Designing a minibinder against a response regulator receiver protein

A tyrosine, flanked by isoleucine, methionine and leucine side chains, marks a helix of the response regulator receiver protein from Bosea sp. LC85. Acidic residues border this hydrophobic patch, and a loop runs alongside it.

Target sequence: MPPDAERPVVLVVDDEPIIRMYASLLVEEAGYLAIEASTADEALAILEQRDDVRILFTDVELPGSLDGLRLVELVREKWPPVELIVTSGHVQIDPQKLPERARFFRKPYSDGEILKTLKSLPVAS

Starting minibinder, 90 residues: MTAEERIKRYKELLEYFERNAQGYTAEQLAEAFLSIAIQSGAPPSFFERFAEIMRAGLSDKETAKKLRELLYELLIDVYAKMLKKWLESQ

Structure prediction before any mutation:
Amino acid sequence: MPPDAERPVVLVVDDEPIIRMYASLLVEEAGYLAIEASTADEALAILEQRDDVRILFTDVELPGSLDGLRLVELVREKWPPVELIVTSGHVQIDPQKLPERARFFRKPYSDGEILKTLKSLPVAS
Amino acid sequence: MTAEERIKRYKELLEYFERNAQGYTAEQLAEAFLSIAIQSGAPPSFFERFAEIMRAGLSDKETAKKLRELLYELLIDVYAKMLKKWLESQ
């Protein structure tokens, strides 16, 4: 847990509120500040308004005009320092379709796998 | 975040579920259950009960009813474990 008042920010994106709220608890257990979005469009709006988001933690299966795969592509392009953690339910994602440096987890995943990944990312600087 | 703050936020999740779960479809409940059960390391009996519900050939409404009950039990189990861990640390 960071000792100061300003923790690195993780943007958690999932359209299912229970899953999203639980993921936010995991992110905060790892020492990050979690902020939430329910759609890719909401996530982009948050990224345009904030400069402290370090990690995008998103499901690719999002409702609306912009799905999660398109979201991660845009984030890598427009906010290159933001690290990407990408999850998918039952849909197999070709790893070659993911942007560079993206980490992928097929749902369901364990708390240990996510916490380990969060601690391994180069966002402390 | 303190253990007390984590417990409070988890309680908010429980309250959200209590208020909103009747509006969830069987598919939504199944997805949430599997995600949280695996993430939390739920006892095998939860997965056995889930499989029984999914194999029972019930209508979507009956399946949703049983899954709501099972998911609530899981969320309570997670909360109880969180409280127990906190109390043991006092």

The binder's first helix initially lies against that tyrosine, Tyr22, and target Ile18, Met21 and Leu25. Its second helix meets target Ile19, Tyr22 and the loop residues Pro108 and Tyr109. All structures and outcomes here are computed predictions, plausible but untested by experiment. Each step modifies the best design so far, called the reference, and is compared with it.

Step 1. Ser35Gln, in the binder's second helix, is predicted to be strongly beneficial. Serine touches only target Ile19, while glutamine also reaches Pro108 and Tyr109 and hydrogen bonds to the Tyr109 backbone. Nearby, binder Gln39 gains a hydrogen bond to target Asp111. The longer side chain probably helps seat this helix against the loop, and the substitution is kept.

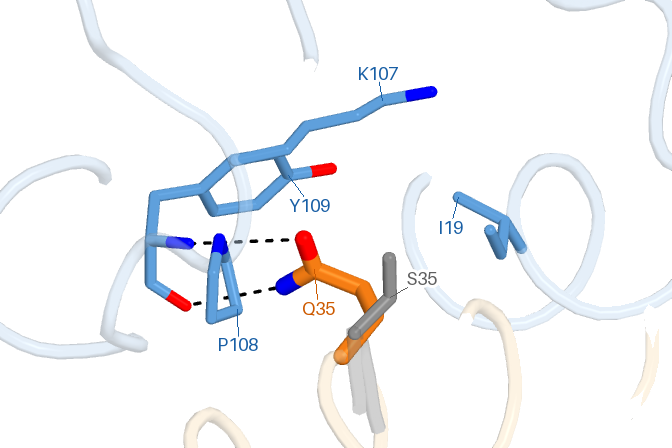
Ser35Gln, with the old side chain gray, the new one orange, and target Ile19, Lys107, Pro108 and Tyr109 blue. Throughout, dashed lines are the polar contacts of just the one model drawn; the discussion ignores those that don't recur across predictions.

Step 2. Met1Pro, at the binder's amino terminus, is predicted to be deleterious. Both residues rest against target Glu28. Elsewhere, binder Glu31 gains a salt bridge to target Lys107 while binder Ile36 loses target Ile18. These mixed changes do not explain the result, and Met1 stays.

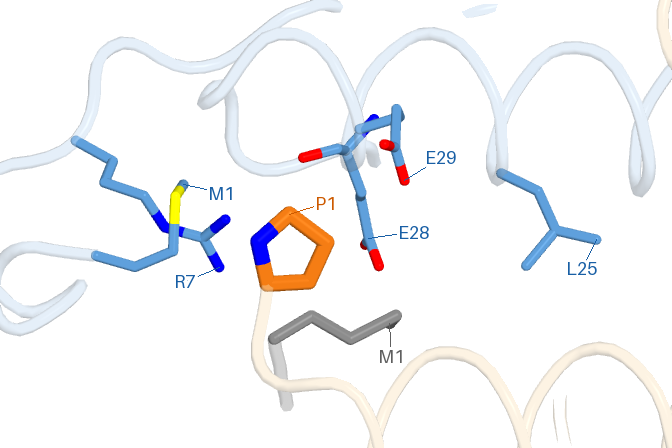
Met1Pro with target Arg7, Leu25, Glu28 and Glu29.

Step 3. For Ile36Asp, in the second helix, the prediction is strongly deleterious. Isoleucine lies against target Ile18 and Tyr22, whereas the variant cannot be placed reliably on the target. The likely cause is the cost of burying a charge in a hydrophobic patch. Ile36 is retained.

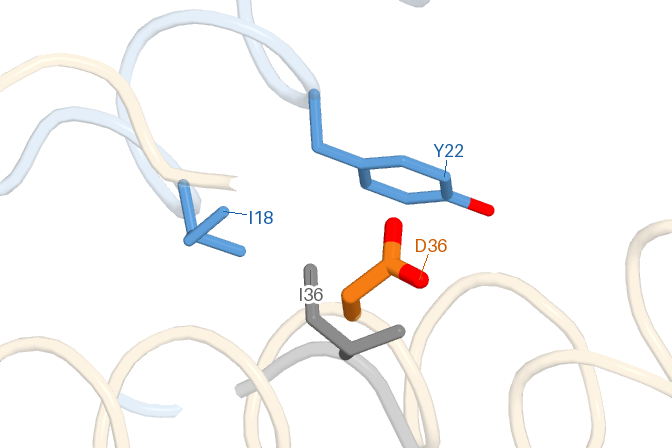
Ile36Asp, overlaid on the reference pose, with target Ile18 and Tyr22.

Step 4. Phe17Leu, in the first helix, is predicted to be beneficial and enters the reference. Phenylalanine sits against target Ile18, which leucine only grazes. Binder Arg6 gains a salt bridge to target Glu29 and binder Arg9 a hydrogen bond to the target's Ala34 backbone, although binder Gln35 loses its hold on target Tyr109. The smaller side chain may let the helix settle differently.

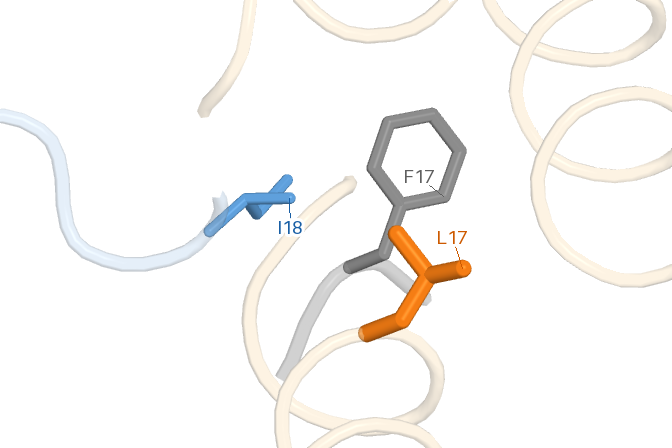
Phe17Leu beside target Ile18.

Step 5. Together, Tyr10Lys and Glu12Met in the first helix and Gln39Val in the second are predicted to be strongly deleterious. Binder Tyr10 and Glu12 only brush target Leu25 and Met21, respectively, but Gln39 contacts target Pro108 and Tyr109 and hydrogen bonds to Asp111. The variant has no dependable pose and is dropped. Losing glutamine is a plausible cause, though its effect is not isolated.

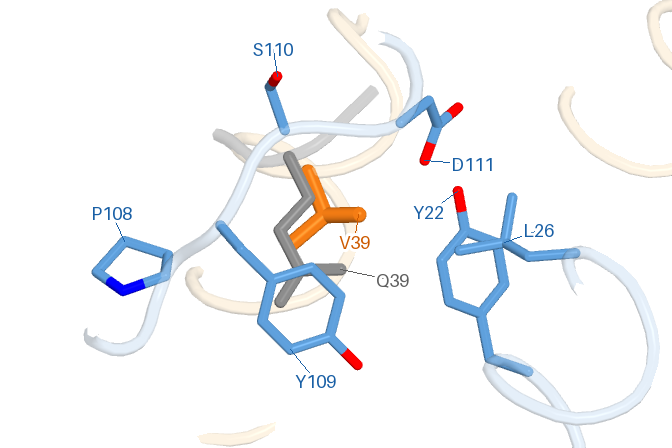
Gln39Val with target Tyr22, Pro108, Tyr109 and Asp111.

Step 6. Ile36Arg is predicted to be strongly deleterious. In the reference, this isoleucine nestles against target Ile19 and Tyr22; with arginine, the binder's placement becomes uncertain. Charges of both signs now fare badly here, suggesting a need for a nonpolar side chain, and isoleucine stays.

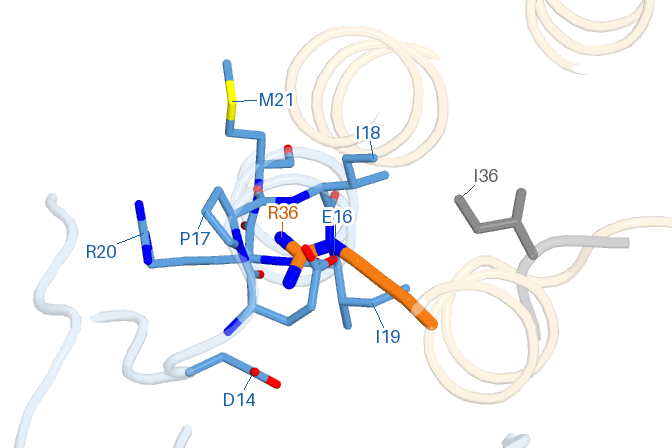
Ile36Arg, superimposed on the reference pose, with target residues including Ile18, Ile19 and Arg20.

Step 7. Met1Tyr is predicted to be neutral. The binder's terminal residue trades contact with target Glu28 for contact with target Arg7, apparently an even exchange. The reference is unchanged.

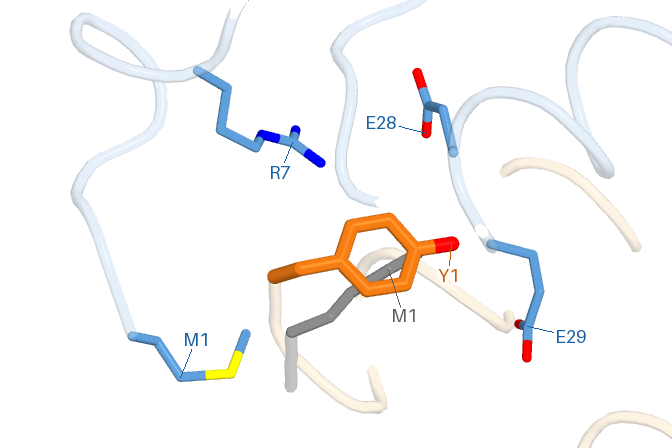
Met1Tyr with target Arg7, Glu28 and Glu29.

Step 8. A beneficial effect is predicted for Tyr16Arg, in the first helix, and it is carried forward. Tyrosine touches target Pro17, Ile18 and Met21. Arginine keeps Met21 and forms a salt bridge with target Glu36, despite approaching the positive target Arg20. Binder Leu17 also settles against target Ile18 and Met21, so the gain may reflect replacing a rigid ring with a flexible chain as much as adding a charge.

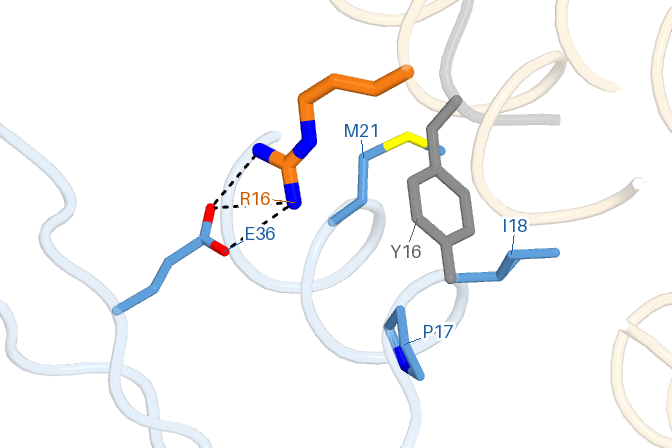
Tyr16Arg with target Pro17, Ile18, Met21 and Glu36.

Step 9. Leu13Tyr, in the first helix, is predicted to be neutral. Tyrosine keeps leucine's contacts with target Met21 and Leu25 and adds hydrogen bonds to Glu28 and the Ser24 backbone. Such bonds may only repay the cost of removing water from the polar groups. Leu13 remains.

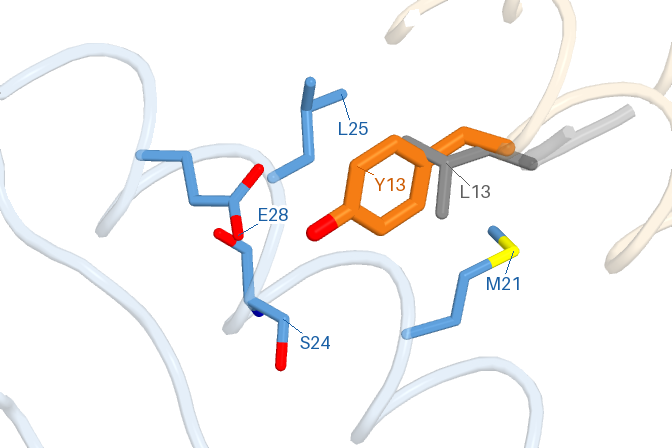
Leu13Tyr with target Met21, Ser24, Leu25 and Glu28.

Step 10. The combination of Asn20Leu, Pro43Asp and Tyr79Met is predicted to be beneficial, and all three join the reference. In the first helix, asparagine touches only target Pro17, while leucine also covers Ile18 and Met21. Binder position 43, in a loop, makes no lasting target contact either way, and position 79, in the fourth helix, keeps target Leu25. Wider hydrophobic coverage is a reasonable explanation, but no single substitution can be credited.

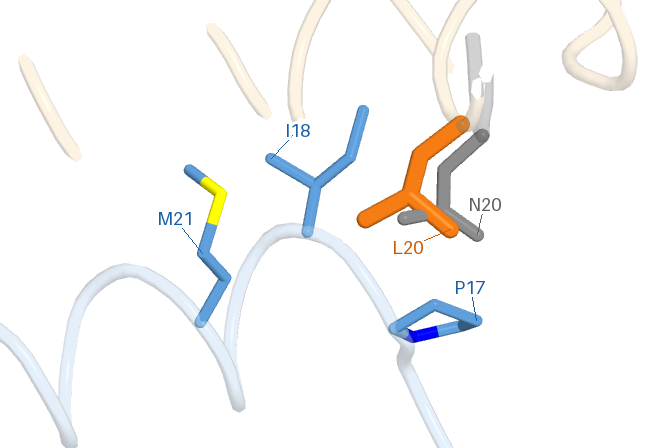
Asn20Leu with target Pro17, Ile18 and Met21.

Step 11. Ile38Trp, in the second helix, is predicted to be neutral and is not adopted. Both side chains lean on target Pro108, and the large ring finds no additional partner.

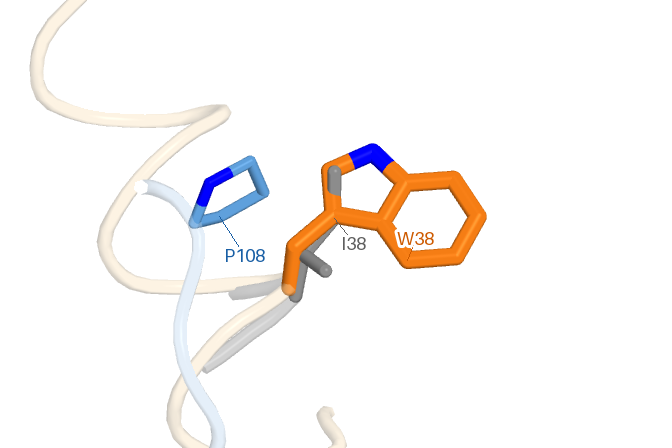
Ile38Trp beside target Pro108.

Step 12. For Arg9Leu, in the first helix, the prediction is neutral. Leucine still touches target Glu28 but cannot form arginine's salt bridge to it, while binder Met1 regains contact with that glutamate. The ion pair seems to contribute little, as is common near solvent. The reference stands.

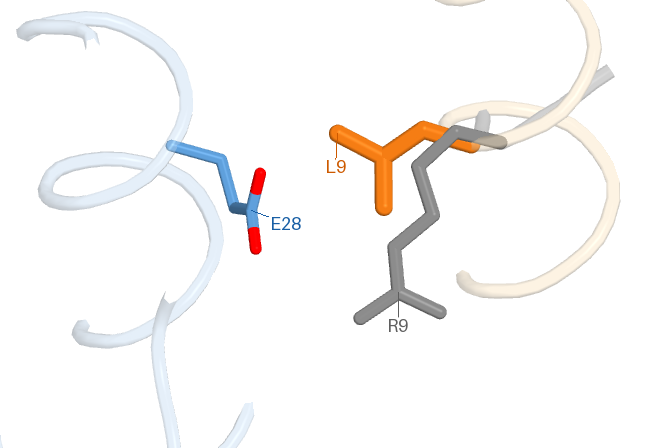
Arg9Leu beside target Glu28.

Step 13. Tyr10Val is predicted to make no appreciable difference. Binder Tyr10 now lies against target Leu25 and hydrogen bonds to Glu29, whereas valine has no persistent target contact. Those interactions appear dispensable, although the reference keeps tyrosine.

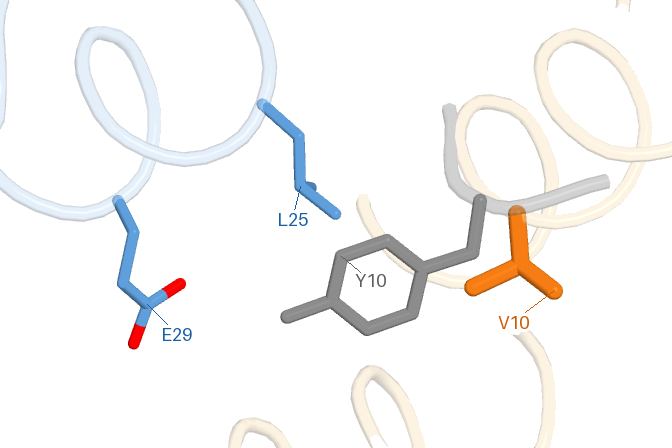
Tyr10Val with target Leu25 and Glu29.

Step 14. Gln39Lys, Leu71Tyr and Leu75Met are jointly predicted to be deleterious and are discarded. Lysine hydrogen bonds to target Tyr109 and preserves the backbone bond with Asp111, but loses glutamine's other bond to Asp111 and its Pro108 contact. In the binder's fourth helix, positions 71 and 75 still touch target Ile18 and Tyr22, respectively. A poorer fit to the loop may be responsible, though the other substitutions could contribute.

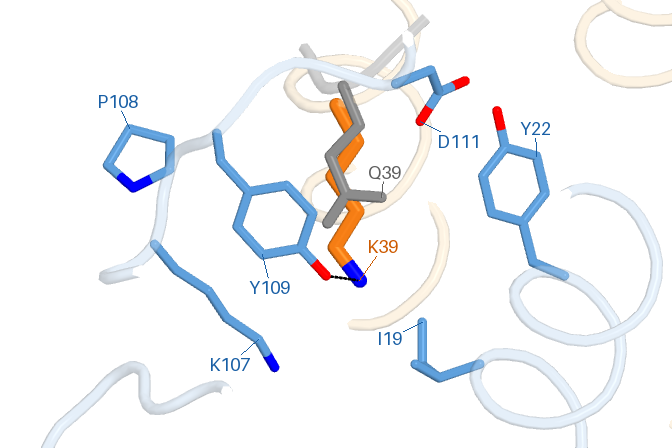
Gln39Lys with target Tyr22, Pro108, Tyr109 and Asp111.

Step 15. Leu13Ser, Arg16Tyr and Leu71Arg, made together, are predicted to be strongly deleterious. The original residues collectively cover target Ile18, Met21 and Leu25 and pair with Glu36. None of the replacements holds a stable contact, the binder shifts, and its links to target Glu29 break. Replacing two leucines with polar residues probably disrupts the hydrophobic face, but the three effects cannot be separated. None is kept.

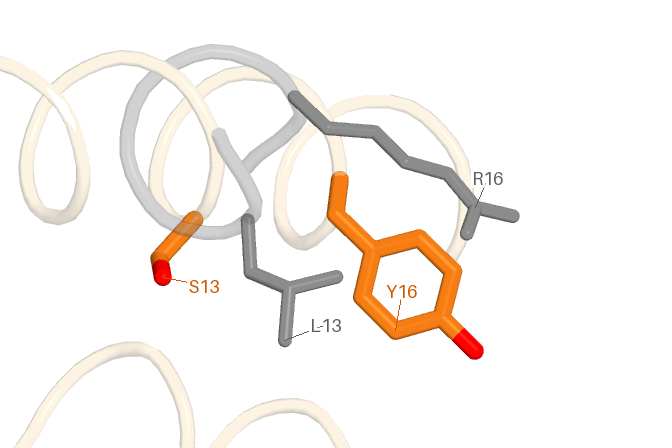
Arg16Tyr and Leu13Ser, with the old binder overlaid on the new pose and no target residue near enough to draw.

Step 16. Arg16Met is predicted to be neutral. Methionine retains contact with target Met21, giving up both the attraction to Glu36 and the repulsion from Arg20. This supports the idea that a flexible chain against Met21 matters more than charge. Binder Arg16 stays.

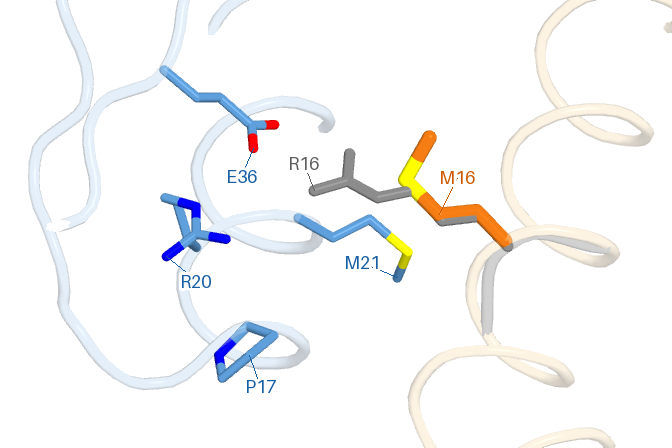
Arg16Met with target Pro17, Arg20, Met21 and Glu36.

Step 17. A neutral result is predicted for Arg9Asn, leaving the reference as it is. The shorter side chain loses both the packing and the salt bridge with target Glu28, further evidence that binder position 9 contributes little.

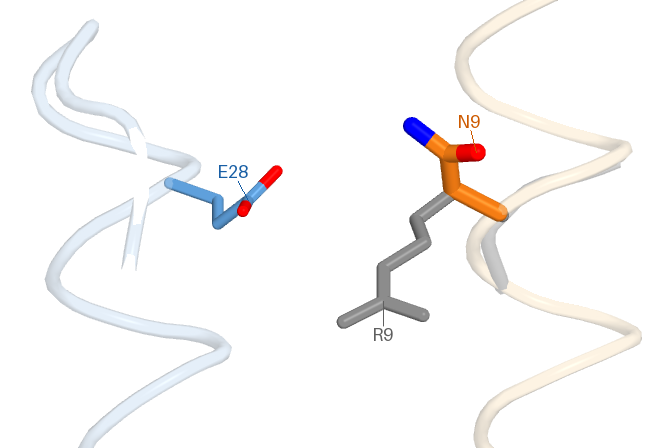
Arg9Asn with target Glu28.

Step 18. Tyr10Trp is predicted to be neutral and is not carried forward. Tryptophan keeps target Leu25 but loses the hydrogen bond to Glu29. With valine also tolerated, this binder position seems to accept a range of sizes.

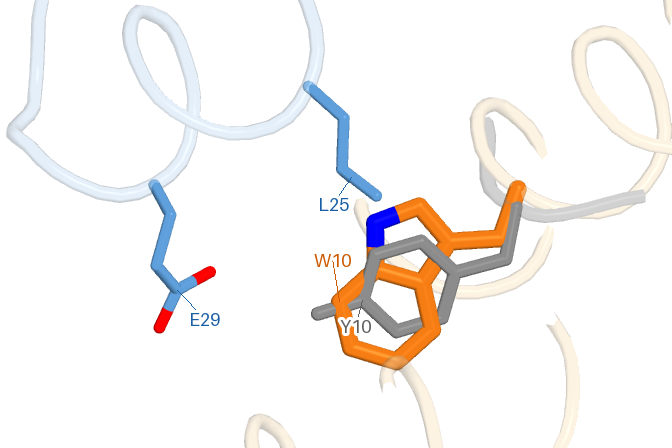
Tyr10Trp with target Leu25 and Glu29.

Step 19. Tyr24Lys, in the loop after the binder's first helix, is predicted to be neutral. Tyrosine touches target Pro17 and Ile18 and hydrogen bonds to the Ile18 backbone. Lysine keeps the Ile18 packing and forms a salt bridge with target Glu16, which may offset the losses. Tyr24 is retained.

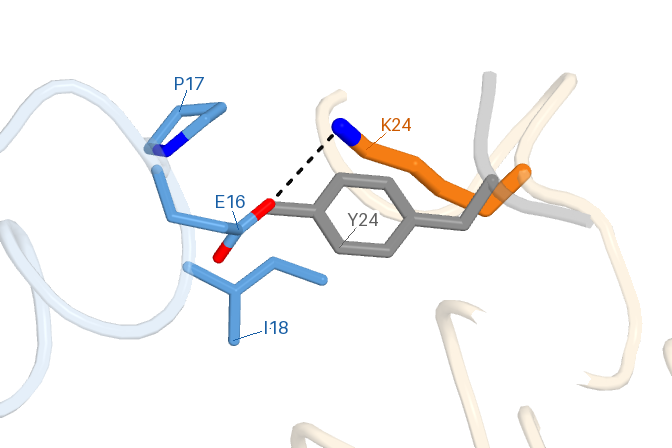
Tyr24Lys with target Glu16, Pro17 and Ile18.

The best design is the reference from step 10, predicted to be far better than the start. It carries Phe17Leu, Tyr16Arg, Asn20Leu, Ser35Gln, Pro43Asp and Tyr79Met.

Final sequence: MTAEERIKRYKELLERLERLAQGYTAEQLAEAFLQIAIQSGADPSFFERFAEIMRAGLSDKETAKKLRELLYELLIDVMAKMLKKWLESQ

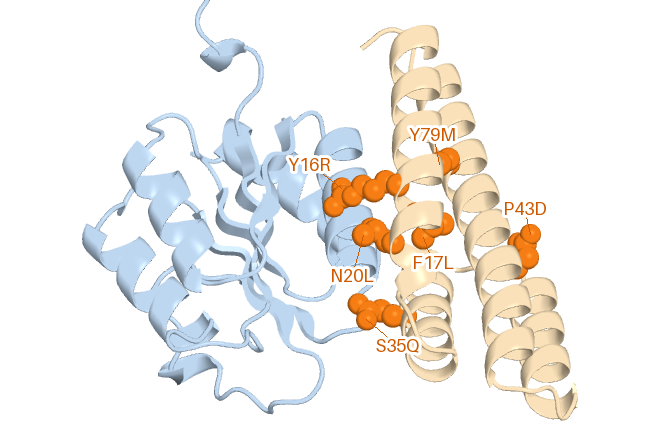
The final complex, with the target pale blue, the binder pale orange, and side chains that differ from the start as orange spheres.

The predictions favor a binder that covers the target's helix from Pro17 to Leu25 with nonpolar side chains. Binder leucines 13, 17 and 20 and Ile36 supply much of that surface, supported by Leu71, Leu75 and Met79. Position 13 also accepts tyrosine, and position 16 suits a long, flexible residue such as arginine or methionine. Toward target Ile19 and the loop from Pro108 to Asp111, the favored designs have glutamine at binder positions 35 and 39, although Gln39 is only ever replaced alongside other residues.

Binder positions 9, 10, 24 and 38 tolerate the single substitutions tried, and an extra hydrogen bond or salt bridge does not by itself promise tighter predicted binding. The predictions argue against proline at position 1, against combinations that remove Gln39 or make the interface leucines polar, and most clearly against a charge of either sign at position 36, facing target Tyr22.